# Designing a minibinder against peptide deformylase

The target was peptide deformylase from Eisenbacteria bacterium.

Target sequence: MAVRPVRIYGDPVLRQKSAPVTEFDDSLRALVADMFDTMAAYNGVGLAANQVGVAQRVFVVDVPQEEGPNERFAVINPVLEKREGHEKGEEGCLSMPGIVEDVVRAESLWLKGFDEYGKPFERKVSGYLARAIQHEADHVDGVLFTDRLSIVTRQLLRKKLDELIRGELPPGYHPAKGPKGPKGEGASS

Starting binder sequence: SLEGMSNEQIKDVMVEMYEKFEERLKKAKSEETVDDLYEAMMELIEQLMEVQKDSEEMMKLIEELREKLLALYIKYMAIVRANQ

The predicted pose of the binder on its target:
């Protein structure tokens, strides 16, 4: 199990619509394990496979809750249905270090998919977990949270995004070892 | 893009430009940040002027916005310089 390099804004893989997983084999489980390690190294709450250069419909979450252990699981071939409500909240992305903006997401939804062993599941999710899941589901479709911002907000971010395209990262950030700053705030993926 | 927006939608964008610029300037701690925010707004001003170049009414509103943004820039640049 290993930390994989996180692909940064401007990398074409982040815009690729990921392909469905057809085989639930040891290579898939190794990818999922590496994605959990990578997400932990970056103090993230979500990560999609294309963010580590693998254009497959796979994401992981590790989301804090008020009590008890984090909601930590993998979703293969996700399907999101029955979105209800709207909630505005801060989102960041491990592929866009140094950028945090408010995004409107559904407050709740019904999630379907498979685990990394090919077992199907479905569950209703809400709140911060639903936010993280919607963020990651966008990634597997090549959609970034900046696509959901107003034209004004995107313009205010343009210089920072151009810097990321040029490989200019925030001080102390290392793409192969994760951020060295404070733990993330709001939804990060 | 701004193309294809109604005049009402463009006026909404202009209101947001002023509000978001001021909001971000209140948090700015360096001259570079103030300059970067202002440059982003001036690029949008140029885009608005291009889209609305044949409308005297809208061009006047855009010029008024440009002046308001400049006033915010001057104010917050002075504040940042005083705090350094």
């Amino acid at each position: 199990m290993a930390v994989r390099p996180v692909r940064i804004y401007g990398d074409p893989v982040l815009r690729q619509k990921s392909a469905p997983v057809t085989e639930f084999d040891d290579s898939l489980r190794a990818l999922v394990a590496d994605m959990f390690d990578t997400m932990a190294a970056y103090n993230g709450v979500g990560l999609a496979a294309n963010q580590v250069g693998v254009a497959q419909r796979v994401f992981v979450v590790d989301v804090p809750q008020e009590e008890g252990p984090n909601e930590r699981f993998a979703v293969i071939n996700p399907v999101l249905e029955k979105r209800e409500g709207h909630e505005k909240g801060e989102e960041g992305c491990l592929s866009m270090p140094g950028i945090v903006e408010d995004v409107v997401r559904a407050e709740s939804l019904w999630l379907k998919g498979f685990d990394e062993y090919g077992k199907p599941f479905e569950r209703k999710v809400s709140g911060y977990l639903a936010r993280a899941i919607q963020h990651e589901a966008d990634h597997v479709d090549g959609v970034l949270f900046t696509d959901r911002l107003s034209i004004v907000t995107r313009q205010l971010l343009r210089k920072k995004l151009d810097e990321l395209i040029r490989g200019e990262l925030p001080p102390g950030y290392h793409p192969a070892k994760g951020p060295k700053g404070p733990k993330g705030e709001g939804a990060s993926s | 893009s701004l193309e294809g927006m109604s005049n009402e939608q463009i006026k909404d964008v202009m209101v947001e430009m002023y509000e978001k610029f001021e909001e971000r300037l209140k948090k700015a701690k360096s001259e570079e940040t103030v300059d970067d925010l202002y440059e982003a707004m001036m690029e949008l001003i140029e885009q608005l002027m291009e889209v609305q170049k044949d409308s005297e009414e809208m061009m006047k509103l855009i010029e008024e916005l440009r002046e308001k943004l400049l006033a915010l820039y001057i104010k917050y640049m002075a504040i940042v310089r005083a705090n350094q």

All structures and effects on binding described here were calculated with a model rather than measured.

## 1. Binder position 55

Changing serine 55 to asparagine was predicted to be neutral. This loop position made no lasting contact with the target with either small polar side chain. The starting design remained the running best.

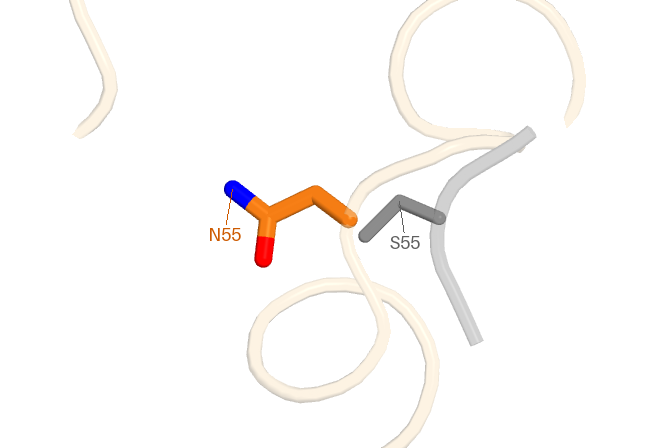
Serine 55 to asparagine, with the old side chain in gray, the new one in orange, and no target residue (blue in the close-ups) near enough to draw. In every panel, a dashed line is a polar contact in that particular model; the text goes by what most predictions agree on, which may be fewer bonds.

## 2. Binder position 2

The leucine 2 to methionine mutant ranked level with the running best and was not kept. Both side chains lay against the target's Ile151, so this loop position seemed to accept either flexible, nonpolar residue.

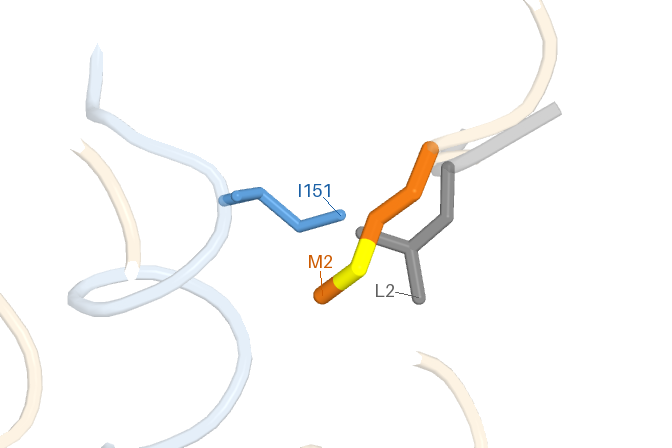
Leucine 2 to methionine, beside the target's Ile151.

## 3. Binder positions 17, 20, 24 and 44

Methionine 17 to tyrosine, lysine 20 to isoleucine, arginine 24 to leucine and leucine 44 to phenylalanine were together predicted to be highly damaging. The mutant could not be placed reliably on the target, leaving only the old contacts as clues. The binder's Met17, Lys20 and Leu44 had surrounded the target's Val152, while Lys20 hydrogen-bonded to the target's Thr153 and Arg24 formed a salt bridge with its Glu101. Crowding around Val152 and the removal of both polar contacts may have contributed.

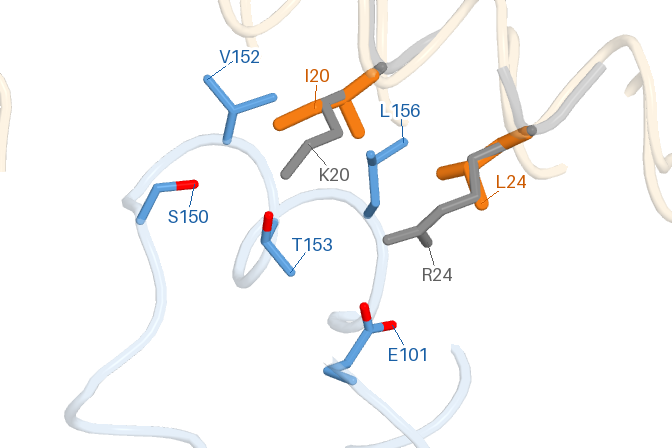
Lysine 20 to isoleucine and arginine 24 to leucine, laid onto the earlier design's pose near the target's Glu101, Val152, Thr153 and Leu156.

## 4. Binder positions 2, 36, 40 and 41

The calculation strongly disfavored a mutant combining leucine 2 to phenylalanine, aspartate 36 to asparagine, alanine 40 to glutamate and methionine 41 to phenylalanine. Its binding mode was uncertain. In the running best, Ala40 sat against the target's Gln155 and Leu156, with Met41 also on Leu156, so larger residues may not have fitted. Asparagine also lacked the charge that had paired Asp36 with the target's Lys159.

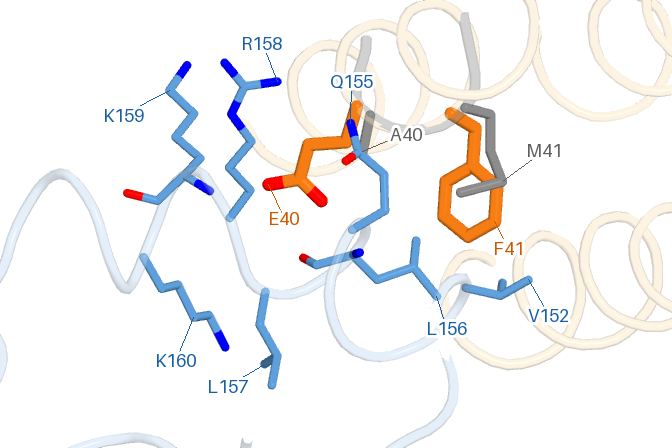
Alanine 40 to glutamate and methionine 41 to phenylalanine, laid onto the earlier design's pose near the target's Gln155, Leu156 and Lys159.

## 5. Binder positions 16 and 20

Glutamate 16 to aspartate with lysine 20 to tyrosine was predicted to diminish binding. Again the model settled on no dependable arrangement. The original first-helix residues had both touched the target's Val152 and hydrogen-bonded to its neighbors, Glu16 to Ser150 and Lys20 to Thr153. A shorter acid and a rigid ring may have been unable to reproduce that pattern.

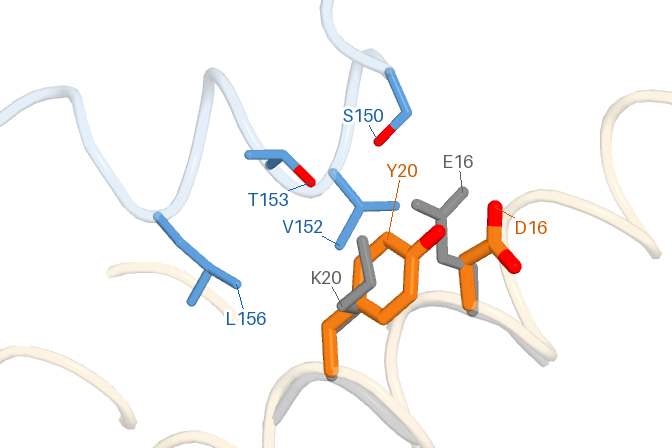
Glutamate 16 to aspartate and lysine 20 to tyrosine, with the target's Ser150, Val152, Thr153 and Leu156.

## 6. Binder position 37

Leucine 37 to tyrosine was predicted to be beneficial, and this mutant became the running best. From the second helix, leucine had only grazed the target's Leu156, whereas the larger ring rested against it. The binder's Asp36 and Glu39 also gained salt bridges to the target's Arg158. Better coverage of the nonpolar Leu156, perhaps helped by those charge pairs, was a likely explanation.

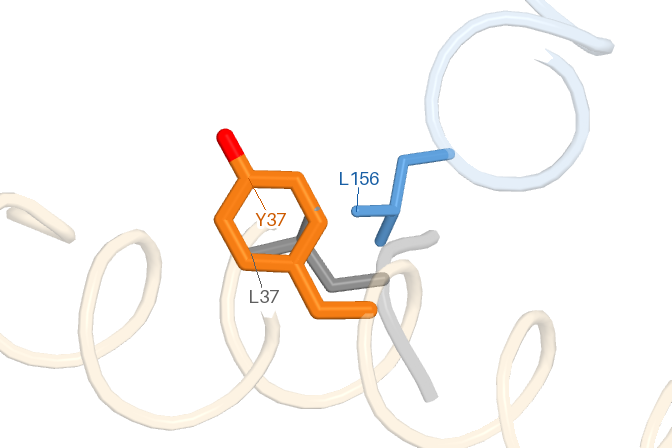
Leucine 37 to tyrosine, beside the target's Leu156.

## 7. Binder positions 37 and 43

A mutant carrying tyrosine 37 to phenylalanine and glutamate 43 to glutamine ranked worse. Phenylalanine still covered the target's Leu156, and glutamine kept the hydrogen bond to the target's Gln155. However, the target's Arg158 lost its salt bridges to binder positions 36, 39 and 43. That loss may have outweighed a new contact between the binder's Leu44 and the target's Ile151, though a role for the tyrosine hydroxyl could not be excluded.

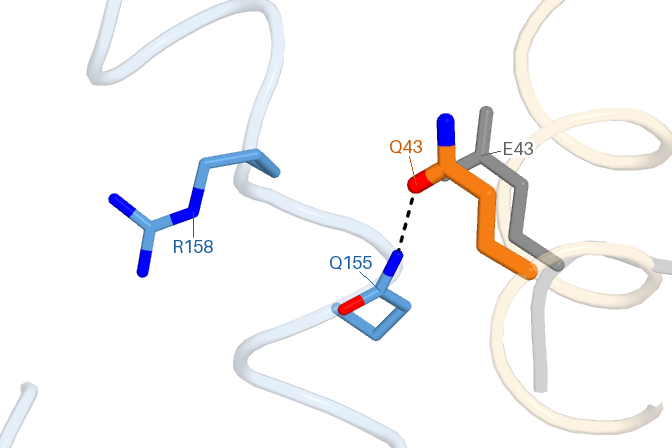
Glutamate 43 to glutamine, with the target's Gln155 and Arg158.

## 8. Binder positions 24 and 39

Arginine 24 to tyrosine, paired with glutamate 39 to aspartate, was favored by the calculation, and both changes entered the running best. Arg24 had bridged to the target's Glu101 and touched its Leu156. Tyrosine hydrogen-bonded to Glu101 and lay across Glu101, Leu156 and Leu157, while the binder's Lys20 took over the salt bridge. A ring with a polar tip plausibly suited this mixed surface.

The shorter Asp39 gave up salt bridges to the target's Arg158 and Lys159. The binder's Asp36 also lost Arg158, its Val13 left the target's Ile151, and its Glu23 came close to the like-charged Glu101. These apparent costs pointed to Tyr24 as the source of the gain, although it was not tested alone.

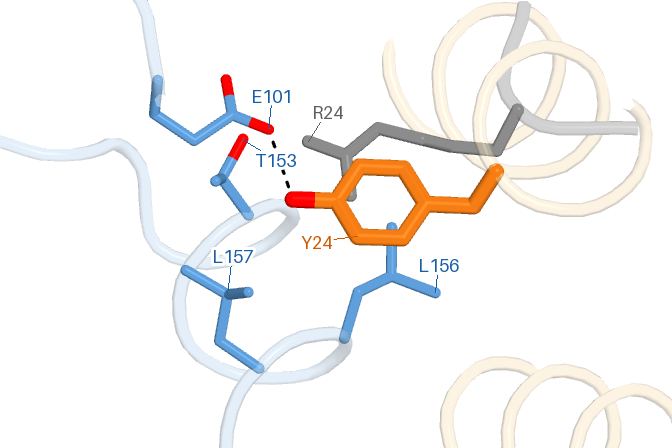
Arginine 24 to tyrosine, with the target's Glu101, Thr153, Leu156 and Leu157.

## 9. Binder positions 1, 24, 32 and 40

Serine 1 to glutamate, tyrosine 24 to asparagine, glutamate 32 to alanine and alanine 40 to valine were jointly predicted to be very deleterious. No trustworthy complex emerged. Asparagine was probably too small to replace Tyr24 over the target's Leu156 and Leu157, and alanine could not keep Glu32's salt bridge to the target's Lys159. Valine also added bulk at the close-fitting position 40.

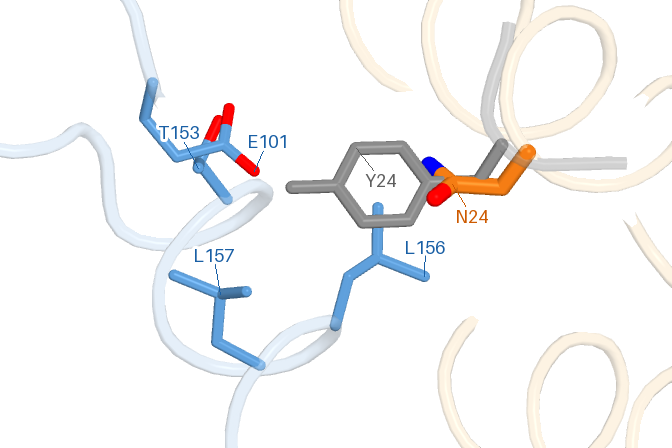
Tyrosine 24 to asparagine, with the target's Glu101, Thr153, Leu156 and Leu157.

## 10. Binder position 8

Glutamate 8 to glutamine was predicted to be tolerated, without benefit, and was not retained. The change removed a charge from a part of the first helix that did not engage the target before or after.

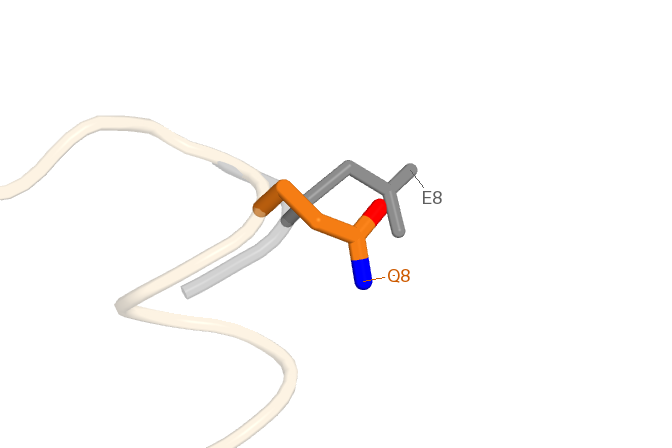
Glutamate 8 to glutamine, with no target residue close enough to show.

## 11. Binder position 56

Changing glutamate 56 to proline left the ranking essentially unchanged, and the running best stood. Proline often disrupts helices, but this third-helix position appeared to accept it, and neither residue held a contact with the target.

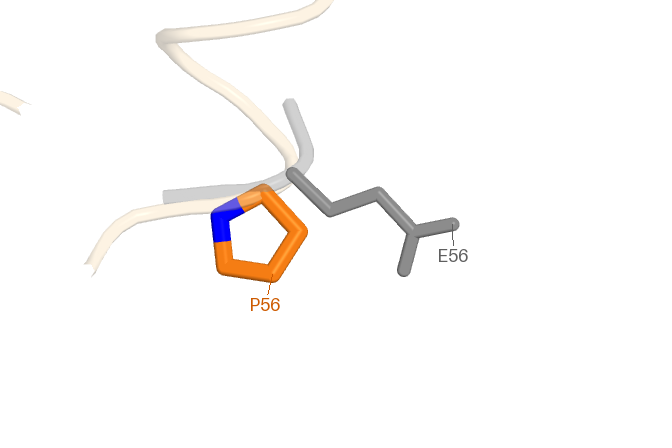
Glutamate 56 to proline, with no target residue in drawing range.

## 12. Binder positions 24 and 32

Tyrosine 24 to arginine together with glutamate 32 to glutamine ranked far worse. Arginine recovered its salt bridge to the target's Glu101 and still touched Leu156, but it lost Leu157, and the binder's Lys20 no longer paired with Glu101. Gln32 only brushed the target's Lys159, where glutamate had formed a salt bridge. The result was consistent with a preference for tyrosine at 24, though the lost charge at 32 may have shared the blame.

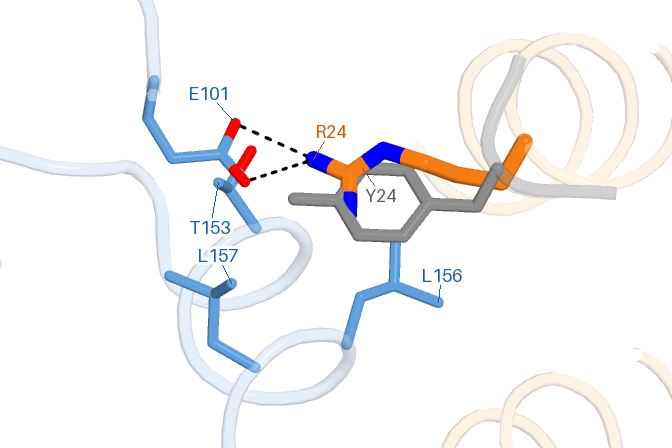
Tyrosine 24 to arginine, with the target's Glu101, Thr153, Leu156 and Leu157.

## 13. Binder position 49

The calculation was indifferent to methionine 49 to phenylalanine, so methionine stayed. Although this position lay on the second helix, which carried much of the interface, neither side chain made steady contact with the target.

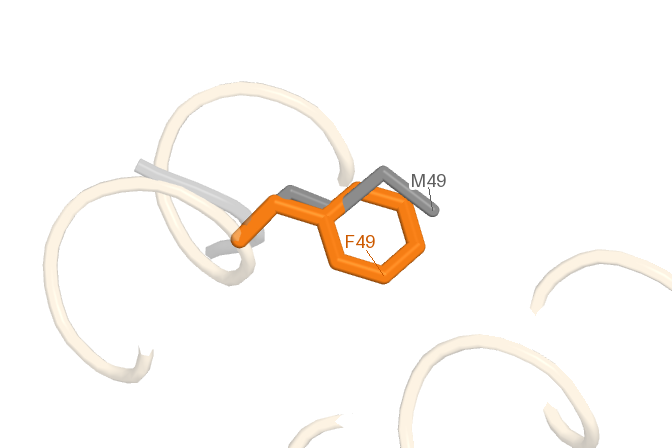
Methionine 49 to phenylalanine, with no target residue nearby to draw.

## 14. Binder position 36

Aspartate 36 to glutamine was predicted to be deleterious. Both residues lay against the target's Lys159, so the contacts alone did not explain the drop. One inference was that a negative charge helped beside the target's Arg158 and Lys159 even without a persistent salt bridge.

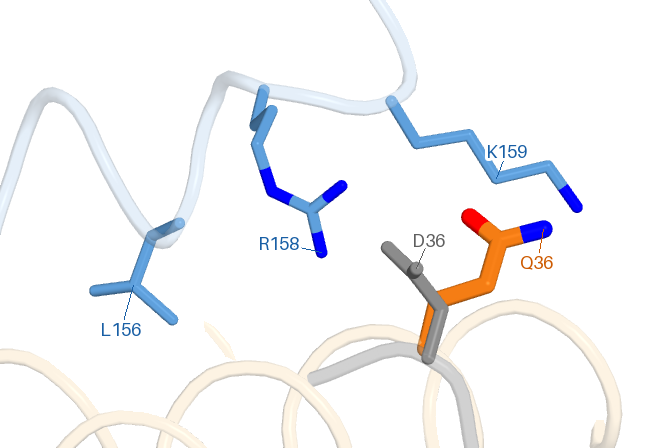
Aspartate 36 to glutamine, with the target's Leu156, Arg158 and Lys159.

## 15. Binder positions 13, 36, 40 and 44

Valine 13 to proline, aspartate 36 to asparagine, alanine 40 to leucine and leucine 44 to phenylalanine were together predicted to diminish binding sharply. Asn36 hydrogen-bonded to the target's Lys159 but carried no charge. Leu40 kept its backbone hydrogen bond to the target's Gln155, yet its packing shifted from Gln155 toward Arg158. Phe44 likewise traded Gln155 for the target's Ile151, which the binder's Leu2 no longer touched. The larger residues may have disturbed the fit, and proline may have strained the first helix.

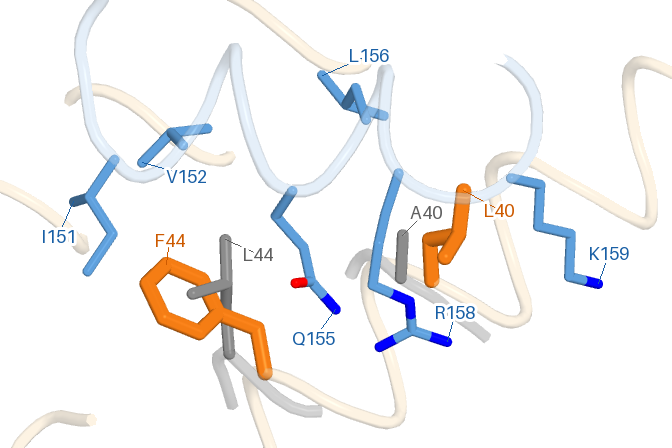
Alanine 40 to leucine and leucine 44 to phenylalanine, with the target's Ile151, Val152, Gln155, Leu156 and Arg158.

## 16. Binder positions 21, 23, 30 and 70

Phenylalanine 21 to leucine, glutamate 23 to lysine, serine 30 to threonine and leucine 70 to tyrosine were as a set predicted to boost binding. All four passed into the running best. Lys23 removed the like-charge pairing with the target's Glu101 and lightly touched its Asp102, plausibly a better match for this acidic strand. Position 21 still only grazed the target's Leu156, and positions 30 and 70 stayed out of the interface. Elsewhere, the binder's Lys20 regained its hydrogen bond to the target's Thr153, and Met41 reached the target's Val152. No single change could be credited.

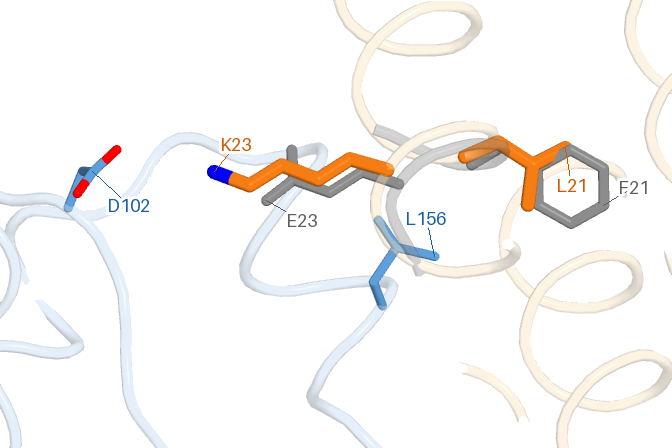
Glutamate 23 to lysine and phenylalanine 21 to leucine, with the target's Asp102 and Leu156.

## 17. Binder positions 2, 20, 36 and 40

The calculation disfavored the combination of leucine 2 to valine, lysine 20 to phenylalanine, aspartate 36 to tyrosine and alanine 40 to threonine. Valine scarcely reached the target's Ile151. Phe20 stayed on the target's Val152 but lost its polar links to Glu101 and Thr153, although the binder's Lys23 picked up Glu101. Tyr36 exchanged a salt bridge with the target's Lys159 for a hydrogen bond to that residue's backbone. Binder positions 40 and 43 both lost hydrogen bonds to the target's Gln155. The new polar contacts seemed insufficient to replace the old ones.

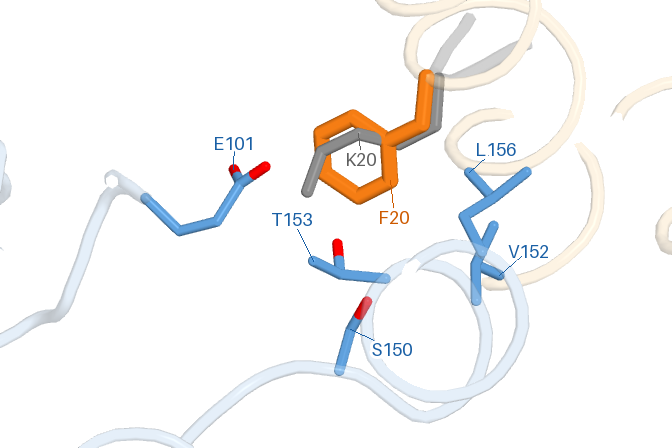
Lysine 20 to phenylalanine, with the target's Glu101, Val152 and Thr153.

## 18. Binder positions 21 and 40

Leucine 21 to aspartate with alanine 40 to serine was predicted to be severely damaging. Ser40 kept the backbone hydrogen bond to the target's Gln155 but no longer nestled against Gln155 and Leu156, and Asp21 made no lasting target contact. The binder's Lys20 and Tyr24 both lost their bonds to the target's Glu101, and Lys20 also left Val152. Putting polar groups at two nonpolar positions may have loosened the packing of both helices.

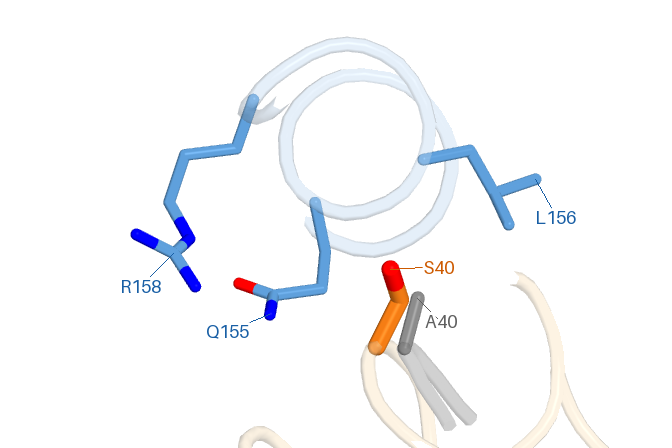
Alanine 40 to serine, with the target's Gln155, Leu156 and Arg158.

## The final design

Mutant 16 was the overall best. It ranked far better than the starting design, and its interface was predicted with confidence. It carried Tyr37 from mutant 6, Tyr24 and Asp39 from mutant 8, and its own Leu21, Lys23, Thr30 and Tyr70.

Final binder sequence: SLEGMSNEQIKDVMVEMYEKLEKYLKKAKTEETVDDYYDAMMELIEQLMEVQKDSEEMMKLIEELREKLYALYIKYMAIVRANQ

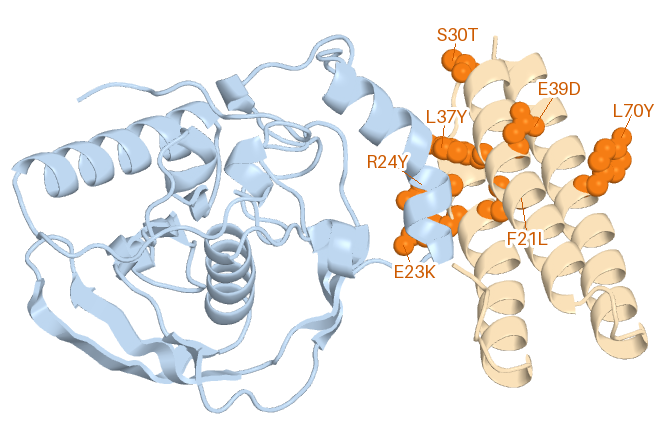
The final complex, with the target in pale blue, the binder in pale orange and side chains that differ from the start as orange spheres.

## What this target wants from a binder

The predictions favored nonpolar coverage of the target's helix around Val152 and Leu156. The binder's Met17, Met41 and Leu44 covered Val152, while Tyr24, Tyr37, Ala40 and Met41 covered Leu156. Tyr37 was the only change that improved the ranking on its own. Leucine or methionine at binder position 2 served for the target's Ile151.

Around this center, the calculation preferred complementary polar groups. The binder's Lys20 and Tyr24 engaged the target's Glu101, and Glu16 and Lys20 hydrogen-bonded to the target's Ser150 and Thr153. On the other side, the acidic Asp36 and Glu43 paired with the target's Lys159 and Arg158, while Glu43 and the Ala40 backbone held its Gln155.

The predictions argued most directly against replacing Asp36, where glutamine alone was deleterious. Every mutant that replaced Lys20, Tyr24 or Ala40, removed the charge at 32 or 43, or put phenylalanine at 44 also ranked worse, though always alongside other changes. Single changes away from the interface, at binder positions 8, 49, 55 and 56, offered no predicted gain.